# A nanobody against the archaeal protein UPF0235

The target is UPF0235 protein E3J82_03340, from a Thorarchaeota archaeon: MCPTYMSKMVVEDTADGVLLRVVVKPKSRTRTFIAEIGVESVNLNLRAPAREGKANAELLKRVAKLLKLSTADVVLVSGSKSRDKTLLIRGVMADRVLGALQAVKNNK

The starting binder is a nanobody: QVQLQESGGGLVQAGGSLRLSCAASGNIGSILIAGWYRQAPGKEREFVAGILGGSTDYADSVKGRFTISRDNAKNTVYLQMNSLKPEDTAVYYCAALFPSGTRNYWGQGTQVTVSS

Backbone model:
Amino acid sequence: MCPTYMSKMVVEDTADGVLLRVVVKPKSRTRTFIAEIGVESVNLNLRAPAREGKANAELLKRVAKLLKLSTADVVLVSGSKSRDKTLLIRGVMADRVLGALQAVKNNK
Amino acid sequence: QVQLQESGGGLVQAGGSLRLSCAASGNIGSILIAGWYRQAPGKEREFVAGILGGSTDYADSVKGRFTISRDNAKNTVYLQMNSLKPEDTAVYYCAALFPSGTRNYWGQGTQVTVSS
Repeated sequence: MCPTYMSKMVVEDTADGVLLRVVVKPKSRTRTFIAEIGVESVNLNLRAPAREGKANAELLKRVAKLLKLSTADVVLVSGSKSRDKTLLIRGVMADRVLGALQAVKNNK
Repeated sequence: QVQLQESGGGLVQAGGSLRLSCAASGNIGSILIAGWYRQAPGKEREFVAGILGGSTDYADSVKGRFTISRDNAKNTVYLQMNSLKPEDTAVYYCAALFPSGTRNYWGQGTQVTVSS
């Protein structure tokens, strides 16, 4: 009954910031960060292994850099031990996050 | 100021087809992402299909039967529903994201009833 039903789109505005849904591939050999931008998630290639939080740290750092934000503004809110992750991003709106992802993907 | 208006619902026999439309109104720009969701009585709202540019996604339960598409000139998203089953009976909602950075907008829903 609550009208705040989550759409589960790749980006979604909330009262606390933008949710960004990602699927990560750790230990990737490709230099391409953004593999695919889908309706429900963006597929990201990370160099770091999926251990000791290294992949998560790289994820947060690279997303913050892409958006020209501080790492403090990009928080992992679910999926710390999963390839399927959700980030909360402050200081920006969903259309800007989507546009930044698209711009980076198109310019590689 | 954005309004999403669903249309095309109704009563149909099992095996039949319906085409839902979701028209965006207001001077807000093109739809960036759109999706169709449904809610059957007593159940949670679930994802049905979505479109972002040339990419589409479908729930497993509708793959091969439903097709999402869009007409950018009309700022309208469609859901072609074929081979309908009684379990497809639900209120269908559209949701969309627009360039203005507002919250995802939802339509008010359209009823689809599939009789056996």

Numbering is sequential along each chain, with no antibody scheme. All structures and effects here are computed predictions and may not reflect real binding.

The site includes the target's N-terminal stretch (Y5, S7, M9), a loop (V39, E40) and a helix (A94, D95, L98). Binder Y37 and N104 hydrogen-bond to target S7, binder L52 and D57 rest on target V39, and binder L32, I33 and L97 lie against the helix. Every mutation is on the binder.

## The three CDR loops

The first variant carries G35Y, G50A and G101V; predicted affinity decreases relative to the starting design. These glycines, one per CDR, graze the target: G35 at M9, G50 at V39, and G101 at D13, M93 and D95. The variant has no reliable bound structure. Added bulk may crowd the interface, but no single mutation can be blamed.

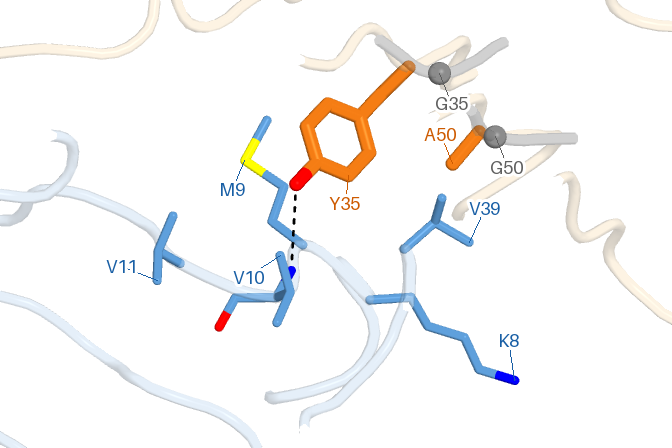
G35Y and G50A near target M9 and V39, with old side chains in gray, new ones in orange and target residues in blue. Throughout, dashed lines are the polar contacts of just the one model drawn; a bond that most other predictions lack is treated as absent in the text.

If we introduce S100G, we see tighter predicted binding. Serine at this CDR3 position only brushes target D95, whereas glycine hydrogen-bonds to it through the backbone. Glycine allows backbone angles that other residues disfavor, which probably lets the loop turn toward the aspartate. This variant becomes the running best.

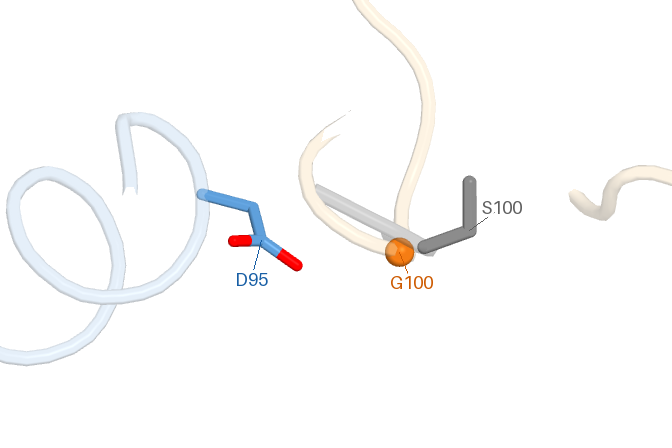
S100G beside target D95.

Looking at N104M, the predicted verdict is strongly unfavorable. The asparagine in CDR3 hydrogen-bonds to target S7, and with methionine the complex cannot be modelled with confidence. Losing the polar side chain may contribute in this setting.

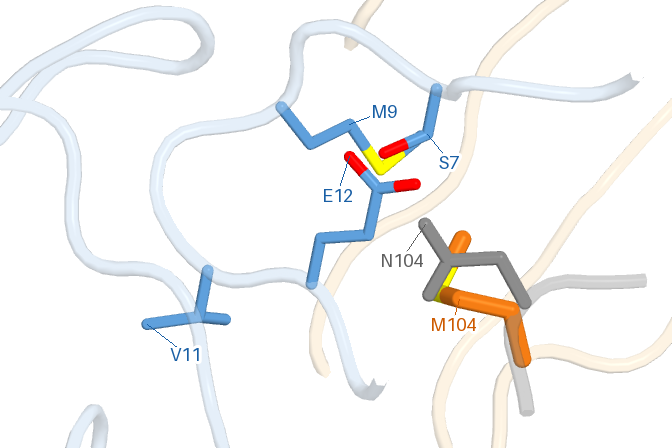
N104M with target S7, M9, V11 and E12.

## The surface around target M9

Swapping in I33L, G54D and N104M is expected to leave a weaker binder. In CDR1, L33 keeps the isoleucine's contacts with target M9 and L98, while CDR2 position 54 has no lasting contact as either residue. M104 trades the bond to target S7 for packing against M9. Binder Y37, F47 and L52 gain contacts with target M9, K8 and G38 respectively, but framework contacts with target Y5, S7 and E40 are lost. The gains apparently fall short of the losses.

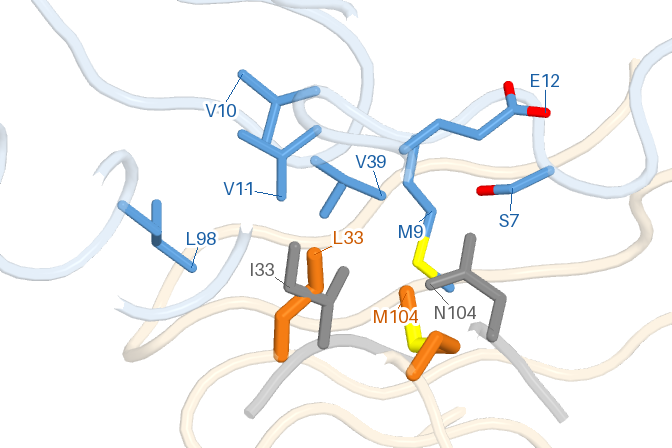
I33L and N104M with target S7, M9, V11 and L98.

The next variant combines A34G, G50F and G100S; modelled affinity falls far below the running best, and no dependable complex emerges. Binder A34 and G50 lie at the edge of target V39, where a phenyl ring may not fit. G100S also restores the serine that lacked a backbone bond to target D95. These effects cannot be separated.

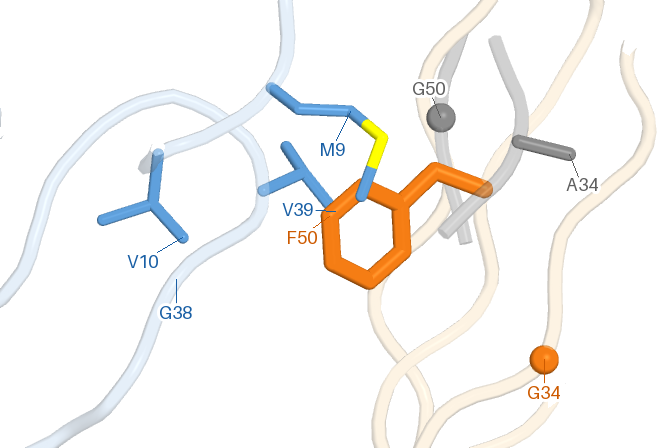
G50F and A34G near target M9 and V39.

If we introduce I33L alone, predicted binding holds about steady. The leucine keeps target M9 and exchanges L98 for M6. Binder Y37 and F47 gain contacts along that stretch, while binder N104 and W106 lose target S7. Either aliphatic isomer seems to suit this greasy patch, and the running best keeps isoleucine.

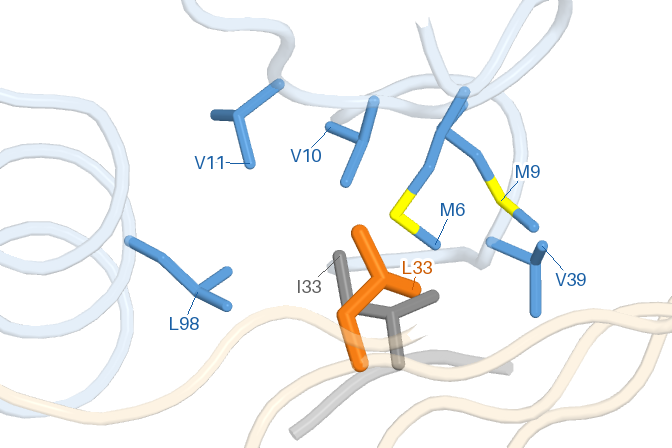
I33L with target M6, M9 and L98.

Looking at G50W, I51Y and N104I, the computed verdict is very unfavorable. Aromatic rings replace CDR2 residues that just reach target V39, and isoleucine removes the amide that bonds to target S7. No trustworthy pose results; crowding and the lost polar group are both plausible causes.

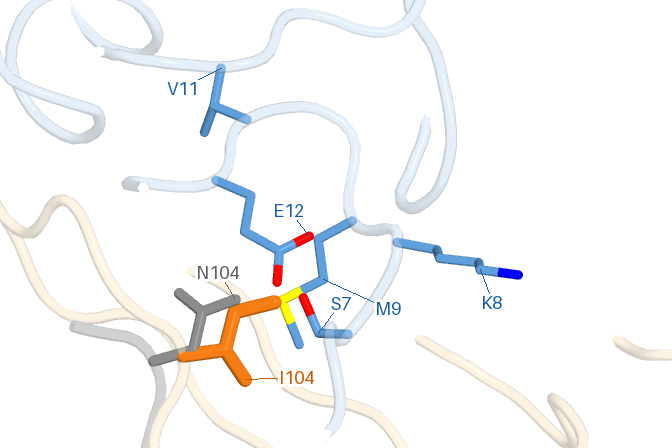
N104I near target S7 and M9, with the variant laid onto the earlier design's pose.

Swapping in A96N is predicted to leave a much weaker binder, with no well-defined pose. This alanine at the base of CDR3 only skims target M9. A larger, polar amide probably fits poorly beside the methionine, or disturbs the foot of the loop.

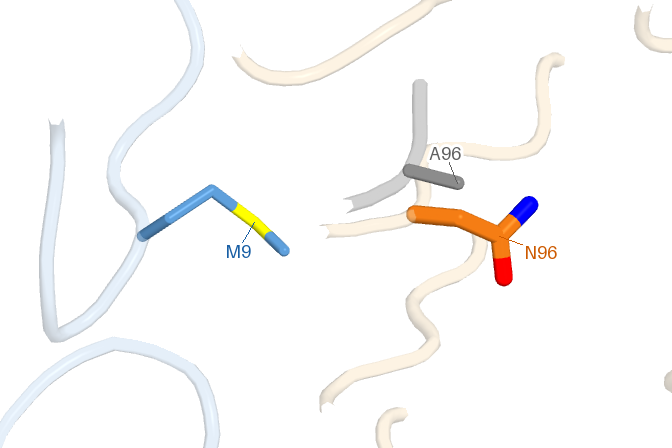
A96N beside target M9.

## CDR3 and the target helix

The variant with I33L, T102G and N104M shows a large increase in predicted affinity and becomes the running best. Binder T102 merely grazes target D13, but G102 forms backbone-to-backbone hydrogen bonds with target A94 and D95, plus a further backbone bond to D95. M104 gives up target S7 and bonds to D13 through its backbone, while L33 keeps target M9 and L98. Binder Y37 and F47 gain target M9 and binder L52 gains L98, as framework contacts with target Y5, S7 and E40 drop away.

I33L and N104M scored below the running best when paired with G54D, so the surrounding sequence matters. A likely reading is that glycine lets CDR3 settle against the start of the helix, where backbone groups are free to take partners.

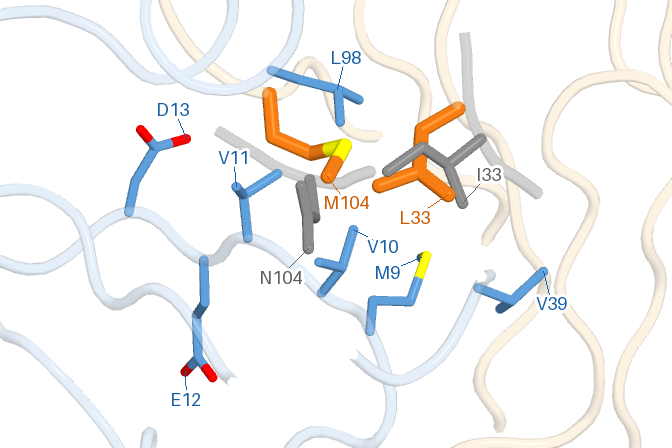
I33L and N104M with target M9, D13 and L98.

If we introduce T56Q, G102K and R103L, we see much looser predicted binding and no credible complex. Binder T56 is peripheral to target V39, as R103 is to target D13 and M93. Lysine might seem a good match for the nearby aspartates, but it replaces the glycine whose backbone holds the helix, making it the likeliest suspect.

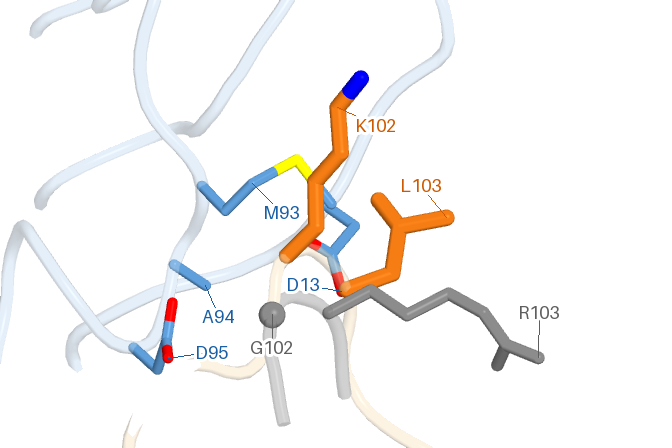
G102K and R103L near target D13, M93, A94 and D95, with the variant laid onto the earlier design's pose.

Looking at G102T, the predicted verdict is strongly unfavorable. Restoring threonine alone leaves no confident structure in place of the one bonded to target A94 and D95. This isolates G102 as important to the running best, probably because a branched side chain cannot accommodate the same close approach.

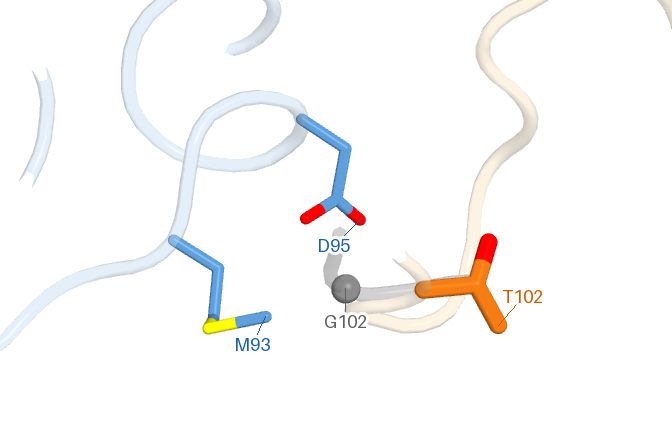
G102T beside target M93 and D95.

## The contacts around target V39

Swapping in L33M, D57F and F98N is expected to leave a far weaker binder, whose placement is uncertain. Binder L33 packs against target M9 and L98, and binder F98 lightly touches target D95. Binder D57 lies on target V39 and E40, so phenylalanine would remove a like-charge pairing with the glutamate. Any such benefit is hidden here, and the contacts do not identify the cause of the loss.

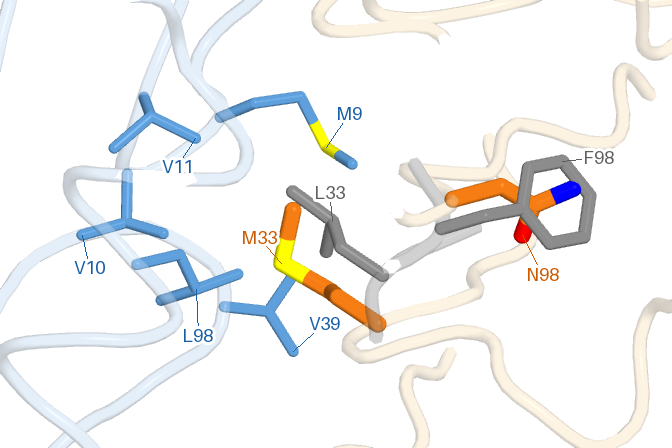
L33M and F98N with target M9, V39 and L98.

Variant T56A has a predicted affinity roughly matched to the running best and is not carried forward. Threonine and alanine both make only glancing contact with target V39, suggesting that the hydroxyl at this CDR2 position adds little.

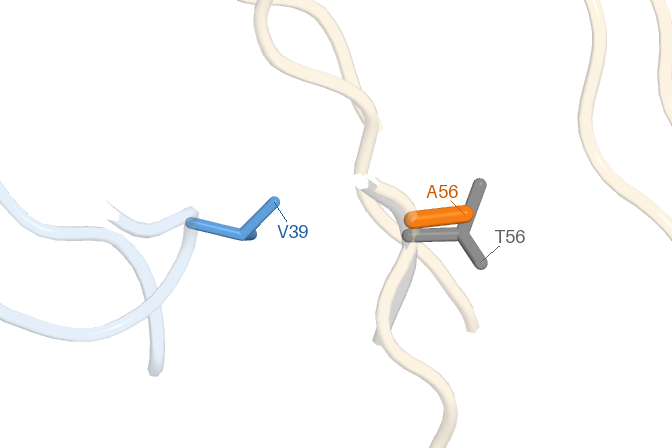
T56A beside target V39.

## The helix face at target A94, D95 and L98

If we introduce A34L, L97R and G102P, modelled binding becomes much looser, with no reliable pose. Binder A34 sits just off target M9, and binder L97 packs against target A94, D95 and L98. The variant adds bulk at the first position and charge at the second, while proline stiffens position 102 and removes its backbone NH. Any of these could contribute.

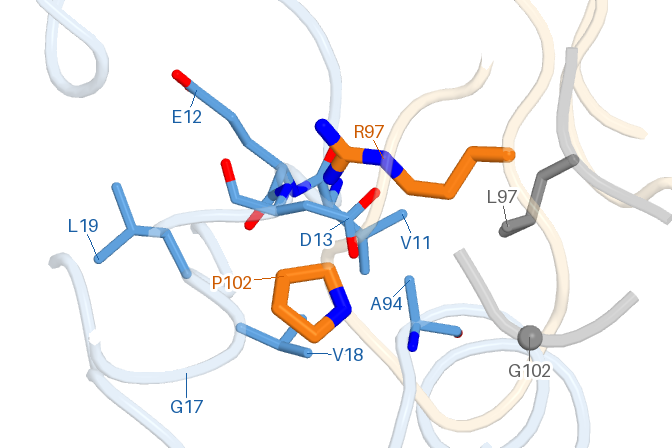
L97R and G102P near target V11, D13 and A94, with the variant laid onto the earlier design's pose.

Looking at L97R alone, the computed verdict is again very unfavorable, and the complex is unresolved. Although target D95 offers an opposite charge, the leucine also covers nonpolar A94 and L98. A compact hydrophobic side chain appears to suit this spot better than a long, charged one.

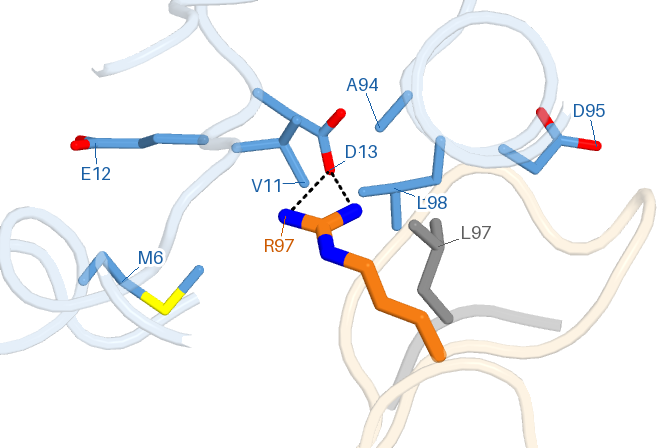
L97R with target A94, D95 and L98.

Swapping in S55N, L97R and G101L is predicted to leave a far weaker binder without a settled pose. Binder S55 is marginal to target V39, while binder G101 bonds to target D95 through its backbone. L97R causes a large loss by itself, so this variant says little about the other two mutations.

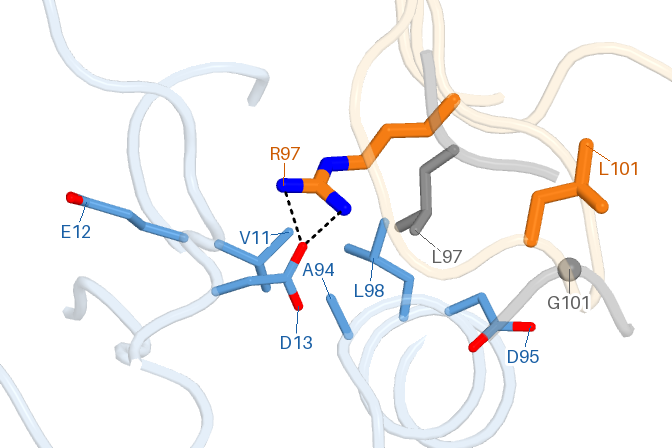
L97R and G101L with target D13, A94, D95 and L98.

With L32I, G102D and R103M, predicted affinity drops far below the running best, and no convincing complex forms. Binder L32 rests on target D95, and binder R103 brushes target D13 and M93. G102D replaces the helix-bonding glycine and puts a negative charge near target D95, while R103M removes a positive one. Both steric and electrostatic costs are plausible.

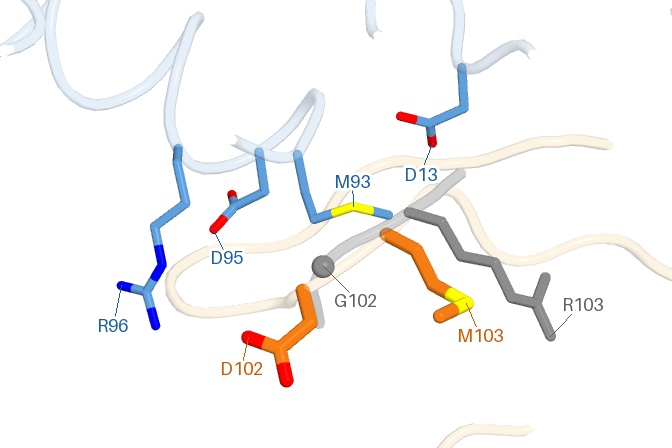
G102D and R103M near target D13, M93 and D95.

## What this target wants from a binder

The best design overall carries I33L, S100G, T102G and N104M: QVQLQESGGGLVQAGGSLRLSCAASGNIGSILLAGWYRQAPGKEREFVAGILGGSTDYADSVKGRFTISRDNAKNTVYLQMNSLKPEDTAVYYCAALFPGGGRMYWGQGTQVTVSS

It is predicted to bind far better than the starting design, with moderate confidence in the modelled interface.

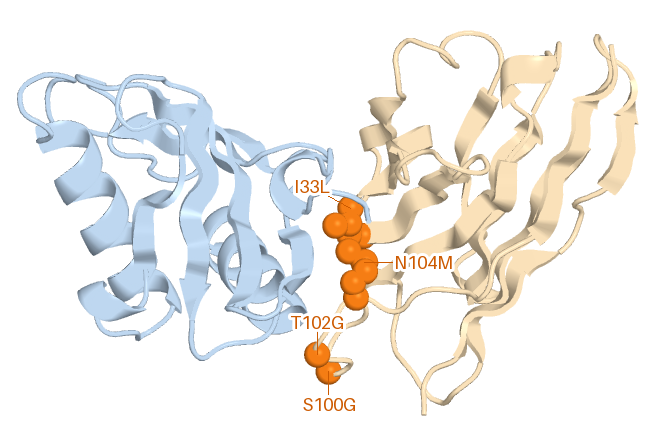
The final complex, with the target in pale blue, the binder in pale orange and side chains that differ from the start as orange spheres.

The predictions favor a glycine-rich CDR3 that grips the helix through its backbone. Binder G100, G101 and G102 all hydrogen-bond to target D95, and G102 also reaches A94; single mutations support glycine at 100 and 102. Binder M104 adds a backbone bond to target D13, but methionine is favored only in the variant that also has L33 and G102.

Around this loop, the predictions favor hydrophobic packing. Binder L97 and L32 lie on the helix, an aliphatic residue at binder 33 covers target M9, and binder L52 spans target I37, V39 and L98. The aromatic framework residues Y37 and F47 also rest on target M9, with Y37 hydrogen-bonding to target S7.

The clearest changes to avoid are replacing binder G102, putting arginine at 97 and putting asparagine at 96. Larger residues at binder 34, 35 and 50 appear only in losing combinations, so the evidence against them is weaker. Binder position 56 accepts threonine or alanine with little predicted difference.